Side-chain replacements in a nanobody against a Shewanella glutaredoxin domain-containing protein

The target was a glutaredoxin domain-containing protein from an unclassified Shewanella, modelled with this sequence: MKQGLLLLLIGFCLYKAWQDFGPKPSLPPLYNEPYIAVYGRDSCGHTQRLLQGLKQQGIEPHYLNVDDMNIADSLRARMEKQNIETQRYNLPVVDVNASLTIRPTLASVQDSFLNQ

The starting nanobody, numbered sequentially along its chain, was: QVQLVESGGGLVQAGGSLRLSCAASGFTGEILYGAWYRQAPGKEREWVAAINTRTGKTRYADSVKGRFTISRDNAKNTVYLQMNSLKPEDTAVYYCNVYILISGTNLRSYWGQGTQVTVSA

A model of the two together, with the target as the first chain:
């Protein structure tokens, strides 16, 4: 009983560690072409500053407004696949060619897009 | 006053080849990224290929992999698309898209006016 239960607990802990720290599944891209998608909302200053900075540079992102429940649910599902906390997170969340980042700088978004 | 001039389009029989060029001028910076898109009649514009002009790393749409090659000549500020084994479904207007770093941190995206490629059966 005790040895069998201990082995089960050890096995479960190893499974949880692999699940938490092991390789994450890749996300399917949102689009078939190279892209920048900005998840945010109209009332978020960080979101609007990033969008404006990209547009001033001639970069046209896909804006995904999370006040739409379908968009918010889709983002949460994608973040969960990447083991990113979904109960509380800052906006914008930016997806560059299936790579999610939380509140990135304009420069880092540009760099990620150009180097893909 | 950045200008993009696409060239190399035309009429070709299926199985043939064309080389498109996209020459950029009117700036003192550098091209960081180049891409080709195409738009067939009655269809939406679709991405074809992209290149990181600093590293030479390339990406292709599945429909053109193995047939098309994107390349660049940084000294000439030119991006190329070599199109081999052309098919009638490759018929489209081809557009060059480049990202140019003008004066340090001023990154701008530019589009050419397009060049027609027609592939006859």
């Amino acid at each position: 009983m005790k040895q069998g239960l201990l082995l089960l607990l050890i096995g479960f802990c190893l499974y949880k560690a692999w699940q938490d720290f092991g390789p994450k599944p890749s996300l399917p891209p949102l689009y078939n072409e190279p892209y920048i998608a900005v998840y945010g909302r109209d009332s978020c200053g960080h979101t609007q500053r990033l969008l404006q900075g990209l547009k001033q540079q001639g970069i046209e992102p896909h804006y995904l407004n999370v006040d739409d429940m379908n968009i918010a649910d889709s983002l949460r599902a994608r973040m969960e696949k990447q083991n990113i906390e979904t109960q509380r997170y800052n906006l914008p969340v930016v997806d560059v060619n299936a790579s999610l980042t939380i509140r990135p700088t304009l420069a880092s978004v540009q760099d990620s897009f150009l180097n893909q | 006053q950045v200008q993009l001039v696409e060239s190399g389009g035309g009429l070709v029989q299926a199985g043939g080849s064309l080389r498109l060029s996209c020459a950029a001028s009117g700036f003192t910076g550098e091209i960081l990224y180049g891409a080709w898109y195409r738009q067939a009649p009655g269809k939406e514009r679709e991405w074809v290929a992209a290149i990181n002009t600093r590293t030479g790393k390339t990406r292709y749409a599945d429909s053109v992999k193995g047939r098309f090659t994107i390349s660049r000549d940084n000294a000439k500020n030119t991006v190329y698309l070599q199109m081999n084994s052309l098919k009638p479904e490759d018929t489209a207007v081809y557009y060059c898209n480049v990202y140019i770093l003008i004066s340090g941190t001023n990154l701008r995206s530019y589009w050419g006016q397009g060049t027609q490629v027609t592939v006859s059966a």

All structures and outcomes here were computed, and none was measured.

The first candidate carried Y33Q in CDR1, where the tyrosine lay against the target's helical residues F113 and L114. With Y33Q in place, the binder was predicted to underperform the running best, still the starting design. No reliable pose emerged, but glutamine probably made a poorer partner than an aromatic ring for these hydrophobic side chains.

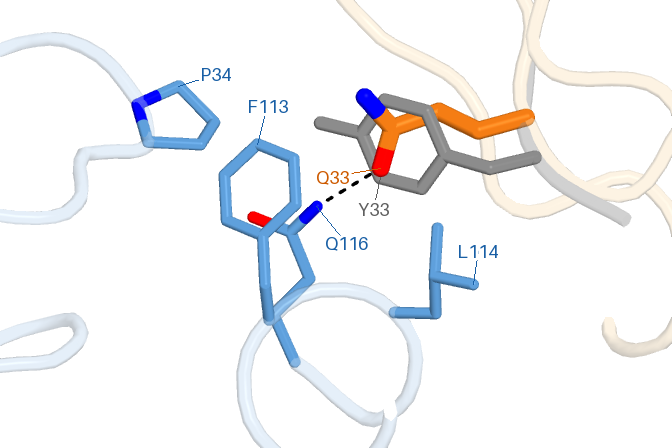
Y33Q near target P34, F113, L114 and Q116, with the old side chain gray, the new one orange and target residues blue. Only one of the repeated predictions is pictured each time, with dashes for its possible hydrogen bonds; the text follows the consensus of the predictions, so the two can differ.

The next candidate was Y33K+N52E+L107F. Besides Y33, it altered N52 in CDR2, which hydrogen-bonded to the backbone of target L114, and L107 in CDR3, which touched target Q110 and L114 and made a backbone hydrogen bond to Q57. Relative to the running best, the set weakened the predicted association. The pose was uncertain, and no single replacement could be blamed.

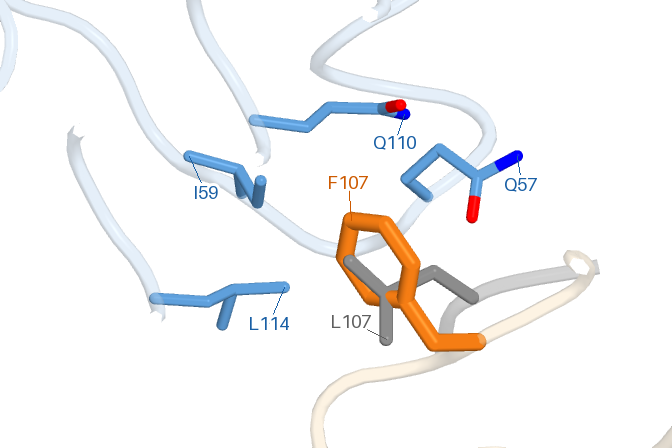
L107F near target Q57, I59, Q110 and L114.

Y33P again removed the ring beside target F113 and L114. The replacement compromised predicted affinity and left no dependable model of the complex. Proline has less reach than tyrosine and constrains the backbone, and either property might have mattered.

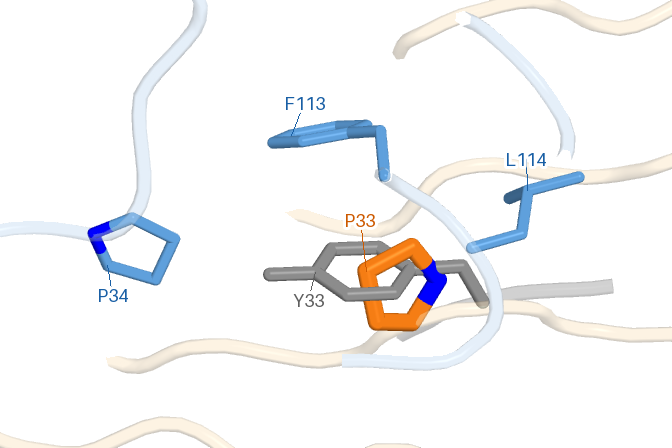
Y33P near target P34, F113 and L114.

L32I+Y99L+L107F changed binder residues that all touched target L114, with Y99 in CDR3 also meeting I59 and F113. Carrying these, the binder was predicted to bind far worse than the running best. The new contacts could not be resolved. Every new side chain was hydrophobic, which suggested that this patch required a particular shape as well.

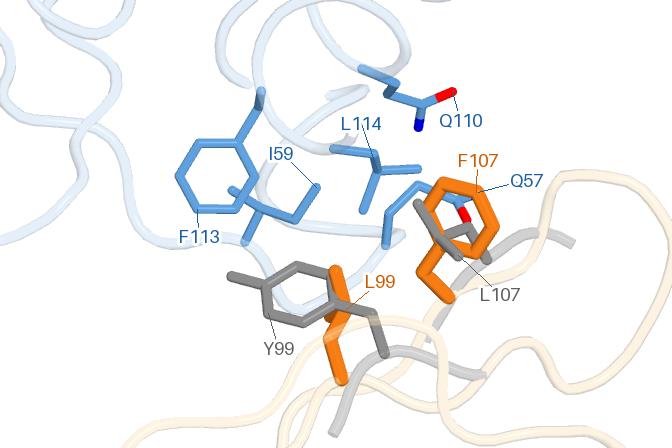
L107F and Y99L near target Q57, I59, Q110, F113 and L114.

R108M replaced a CDR3 arginine that rested on target Q57 and hydrogen-bonded to the backbone of Q56. With R108M in place, the binder was predicted to outbind the running best, and the replacement was kept. Methionine retained the Q57 contact without the hydrogen bond. A neutral chain may have covered this spot without the cost of drawing a charge out of water.

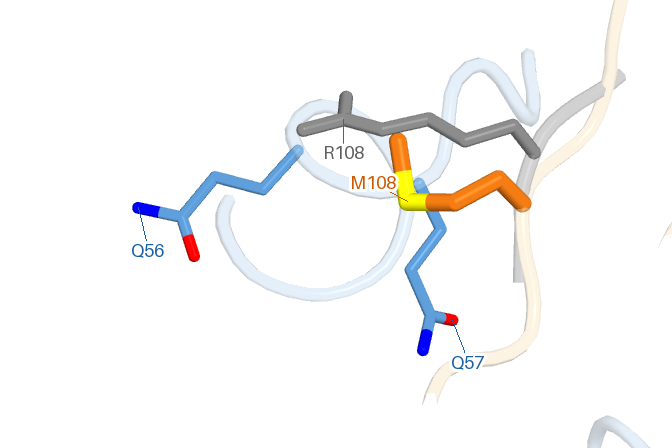
R108M near target Q56 and Q57.

In K57R+Y99F+L107V, the CDR2 lysine had only grazed target Q116, while Y99 had met I59, F113 and L114, and L107 had met Q57, Q110 and L114. The combination strengthened the predicted association and became the running best. R57 still grazed Q116, F99 kept the tyrosine's partners, and V107 retained only Q110. Losing a hydroxyl may have suited the hydrophobic surroundings of F99, but that change was not tested alone.

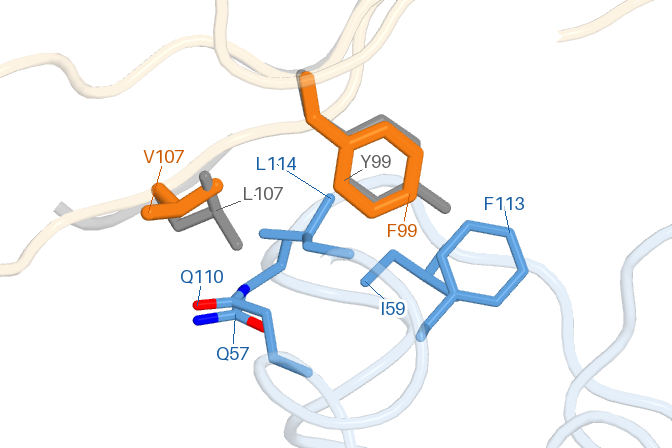
Y99F and L107V near target Q57, I59, Q110, F113 and L114.

R57K restored the lysine at the binder position that brushed target Q116. The reversal left predicted affinity about the same, and R57 stayed. Lysine made an equally marginal contact, so K57R had probably contributed little to the preceding gain.

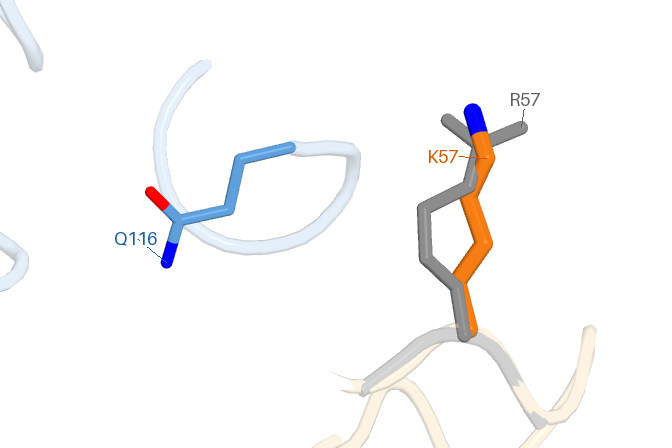
R57K near target Q116.

N52W replaced the CDR2 asparagine that hydrogen-bonded to the backbone of target L114. Carrying N52W, the binder was predicted to bind far better, and it became the running best. Tryptophan lay against target P34, L114 and Q116 and hydrogen-bonded to the backbone of F113. Binder A50 now reached target P34, and V107 gained contact with L114 and a backbone hydrogen bond to Q57, although Y33 lost L114. The indole probably succeeded by combining a broad nonpolar face with a hydrogen-bond donor.

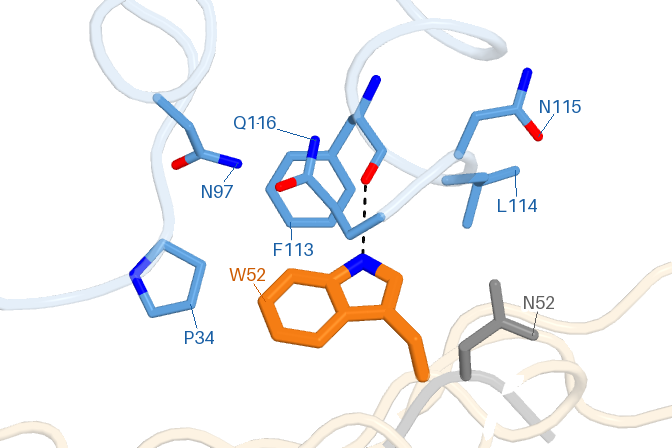
N52W near target P34, N97, F113, L114, N115 and Q116.

W52H+V107L+M108Q changed that tryptophan, together with the valine touching target Q57 and L114 and the methionine resting on Q57. With these in place, the binder was predicted to fall far short of the running best. No trustworthy pose was obtained. Histidine's smaller, more polar ring was a plausible cause, though the accompanying replacements prevented a firm assignment.

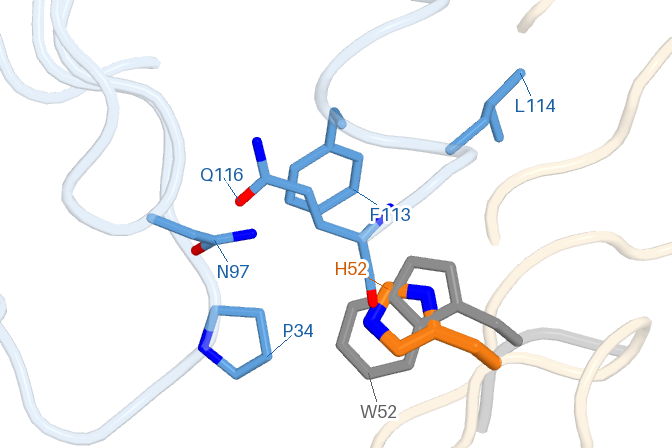
W52H near target P34, N97, F113, L114 and Q116.

L32T+Y33K+F99Y altered the binder's cover over the hydrophobic patch, where L32 touched target L114, Y33 touched F113, and F99 touched both plus I59. The set greatly weakened the predicted association. T32 scarcely reached L114, K33 met F113 and L114, and Y99 kept the phenylalanine's partners. Binder W52 and R54 gained contacts with target N115, while A50 and M108 lost theirs with P34 and Q57. Together, the more polar side chains probably suited the patch poorly.

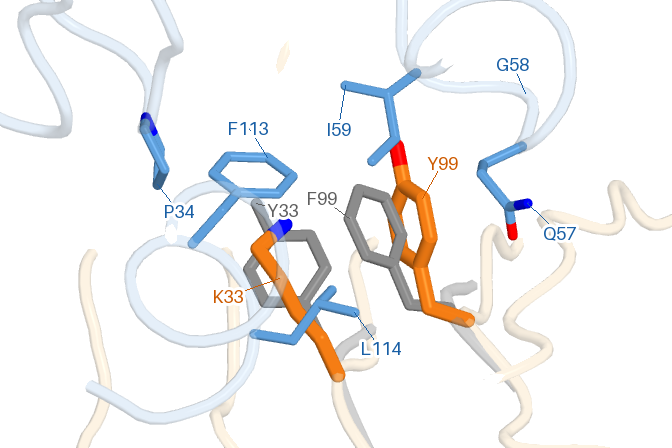
F99Y and Y33K near target P34, Q57, G58, I59, F113 and L114.

L32D+R57E+T105P replaced the leucine on target L114, the arginine now resting on Q116, and a CDR3 threonine with no stable contact. These replacements compromised predicted affinity. D32 still met L114, while E57 and P105 only skimmed Q116 and Q110, respectively. Binder V107 gained a backbone hydrogen bond to target Q110, and A50 lost P34. A carboxylate against leucine was a likely liability, though its effect was not isolated.

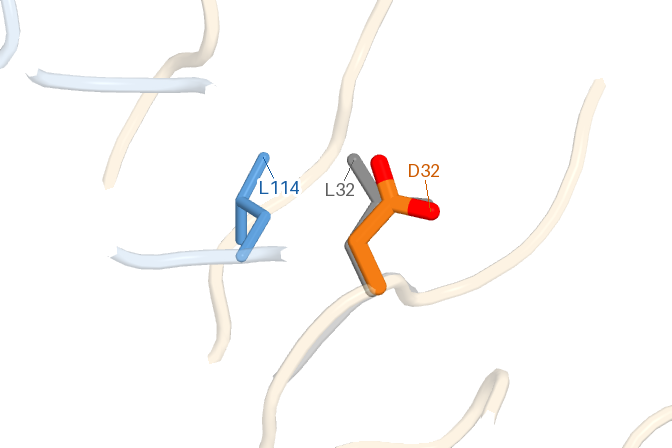
L32D near target L114.

T105K changed only that threonine, which had no lasting partner on the target. Carrying T105K, the binder was predicted to bind much like the running best, and the replacement was not kept. Lysine also found no steady contact, so its charge presumably stayed in solvent.

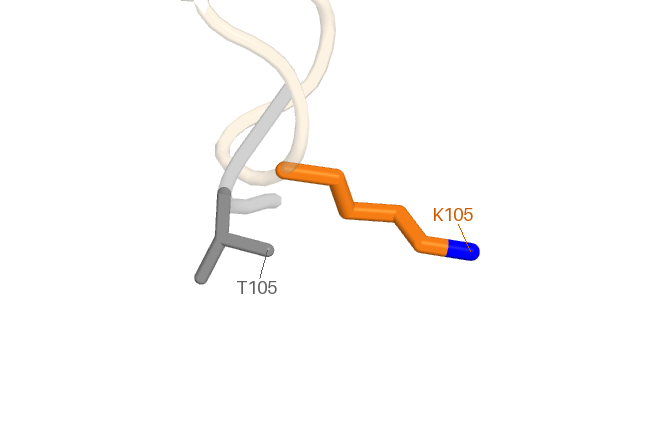
T105K, with no target residue close enough to be drawn.

S109V replaced a CDR3 serine that formed a backbone-to-backbone hydrogen bond with target Q57, hydrogen-bonded to the backbone of G58, and lay against G58 and I59. With S109V in place, the binder was predicted roughly to match the running best, which stood. Valine preserved everything except the bond to G58, suggesting that the hydroxyl was dispensable if a side chain still filled the space.

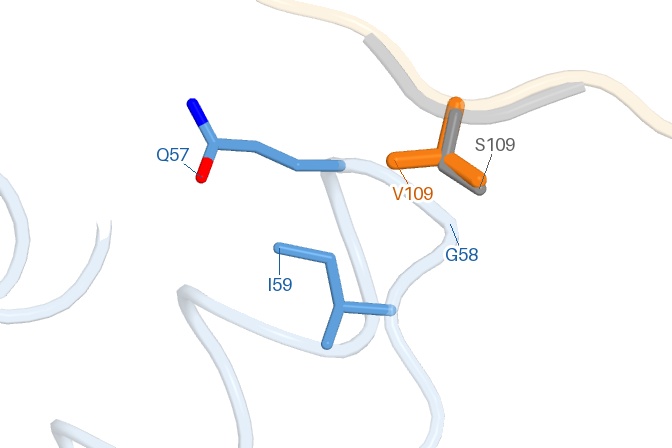
S109V near target Q57, G58 and I59.

V107L lengthened the residue that touched target L114 and bonded through its backbone to Q57. It did not appreciably alter the predicted association, and valine stayed. Leucine kept both interactions and added target Q110, but binder F99 lost L114, so the changes may have offset each other. This tolerance made V107L an unlikely cause of the large loss with W52H+V107L+M108Q.

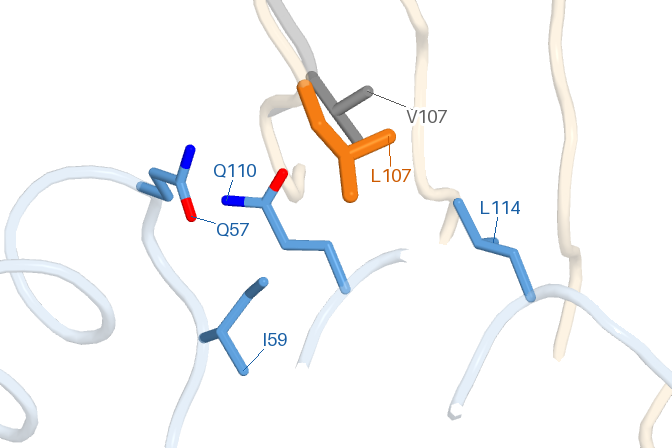
V107L near target Q57, I59, Q110 and L114.

W52M removed the indole that spanned target P34, L114 and Q116 and bonded to the F113 backbone. The replacement severely compromised predicted affinity. Methionine kept L114 and Q116 but lost P34 and the hydrogen bond, and binder V107 also lost L114. A flexible hydrophobic chain apparently could not substitute for the wide ring and its donor.

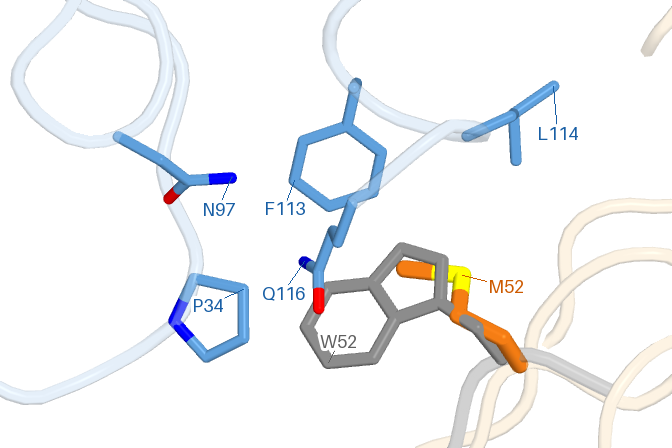
W52M near target P34, N97, F113, L114 and Q116.

S109G removed the side chain beside target G58 and I59. Carrying S109G, the binder was predicted to bind worse than the running best. Glycine retained only the backbone bond to Q57. Binder Y33 gained target L114 and F99 shifted from F113 to G58, while V107 lost its bond to Q57. Since valine had been tolerated, lost bulk or added flexibility was a likelier cause than the missing hydroxyl.

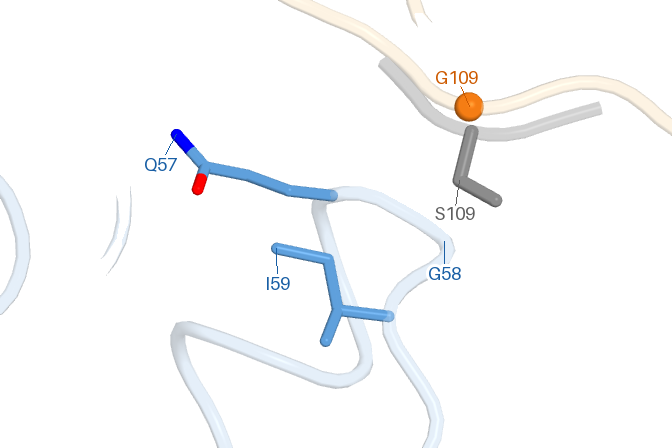
S109G near target Q57, G58 and I59.

R59D reversed the charge of a CDR2 residue that just brushed target N32. With R59D in place, the binder was predicted to be about level with the running best, which was retained. Aspartate made no steady contact. Binder Y37 and R57 gained hydrogen bonds to target E33 and Q116, respectively, and A50 lost P34. Position 59 seemed too peripheral for its charge to matter much.

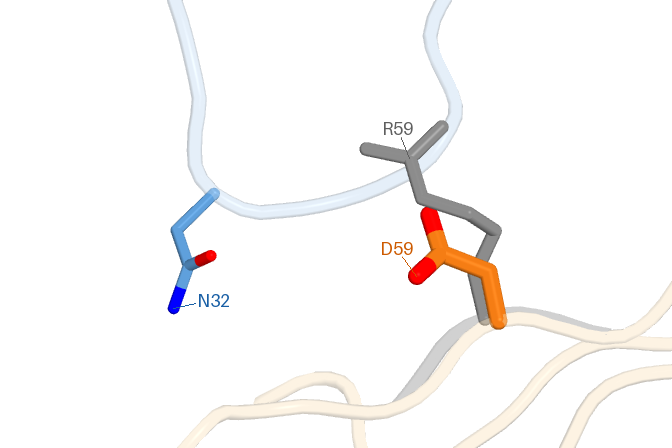
R59D near target N32.

The best design overall carried N52W+K57R+Y99F+L107V+R108M. It had a confidently modelled interface and was predicted to bind far better than the starting nanobody.

Its sequence was: QVQLVESGGGLVQAGGSLRLSCAASGFTGEILYGAWYRQAPGKEREWVAAIWTRTGRTRYADSVKGRFTISRDNAKNTVYLQMNSLKPEDTAVYYCNVFILISGTNVMSYWGQGTQVTVSA

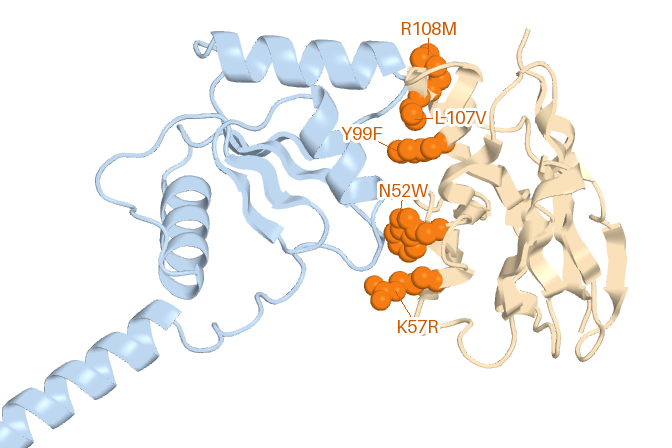
The final complex, with the target pale blue, the binder pale orange and side chains that differ from the start as orange spheres.

The predictions favored close, largely nonpolar cover of target F113 and L114 and the neighboring P34 and I59. The clearest preference was for tryptophan at binder position 52, spanning target P34, L114 and Q116 while bonding to the F113 backbone. Binder L32 and the aromatic rings of Y33 and F99 covered the rest of the patch, although the evidence for L32 and F99 came only from combined replacements. Framework W47, which was never varied, lay along target N32, E33 and P34.

Along target Q57, G58 and I59, the predictions favored backbone hydrogen bonds from CDR3, with valine or leucine at binder position 107, methionine over arginine at 108, and serine or valine at 109. The single replacements at binder positions 57, 59 and 105 made little difference. The changes to avoid, by these predictions, were a smaller side chain at 52, loss of the ring at 33, glycine at 109 and, less certainly, polar or charged groups against target F113 and L114.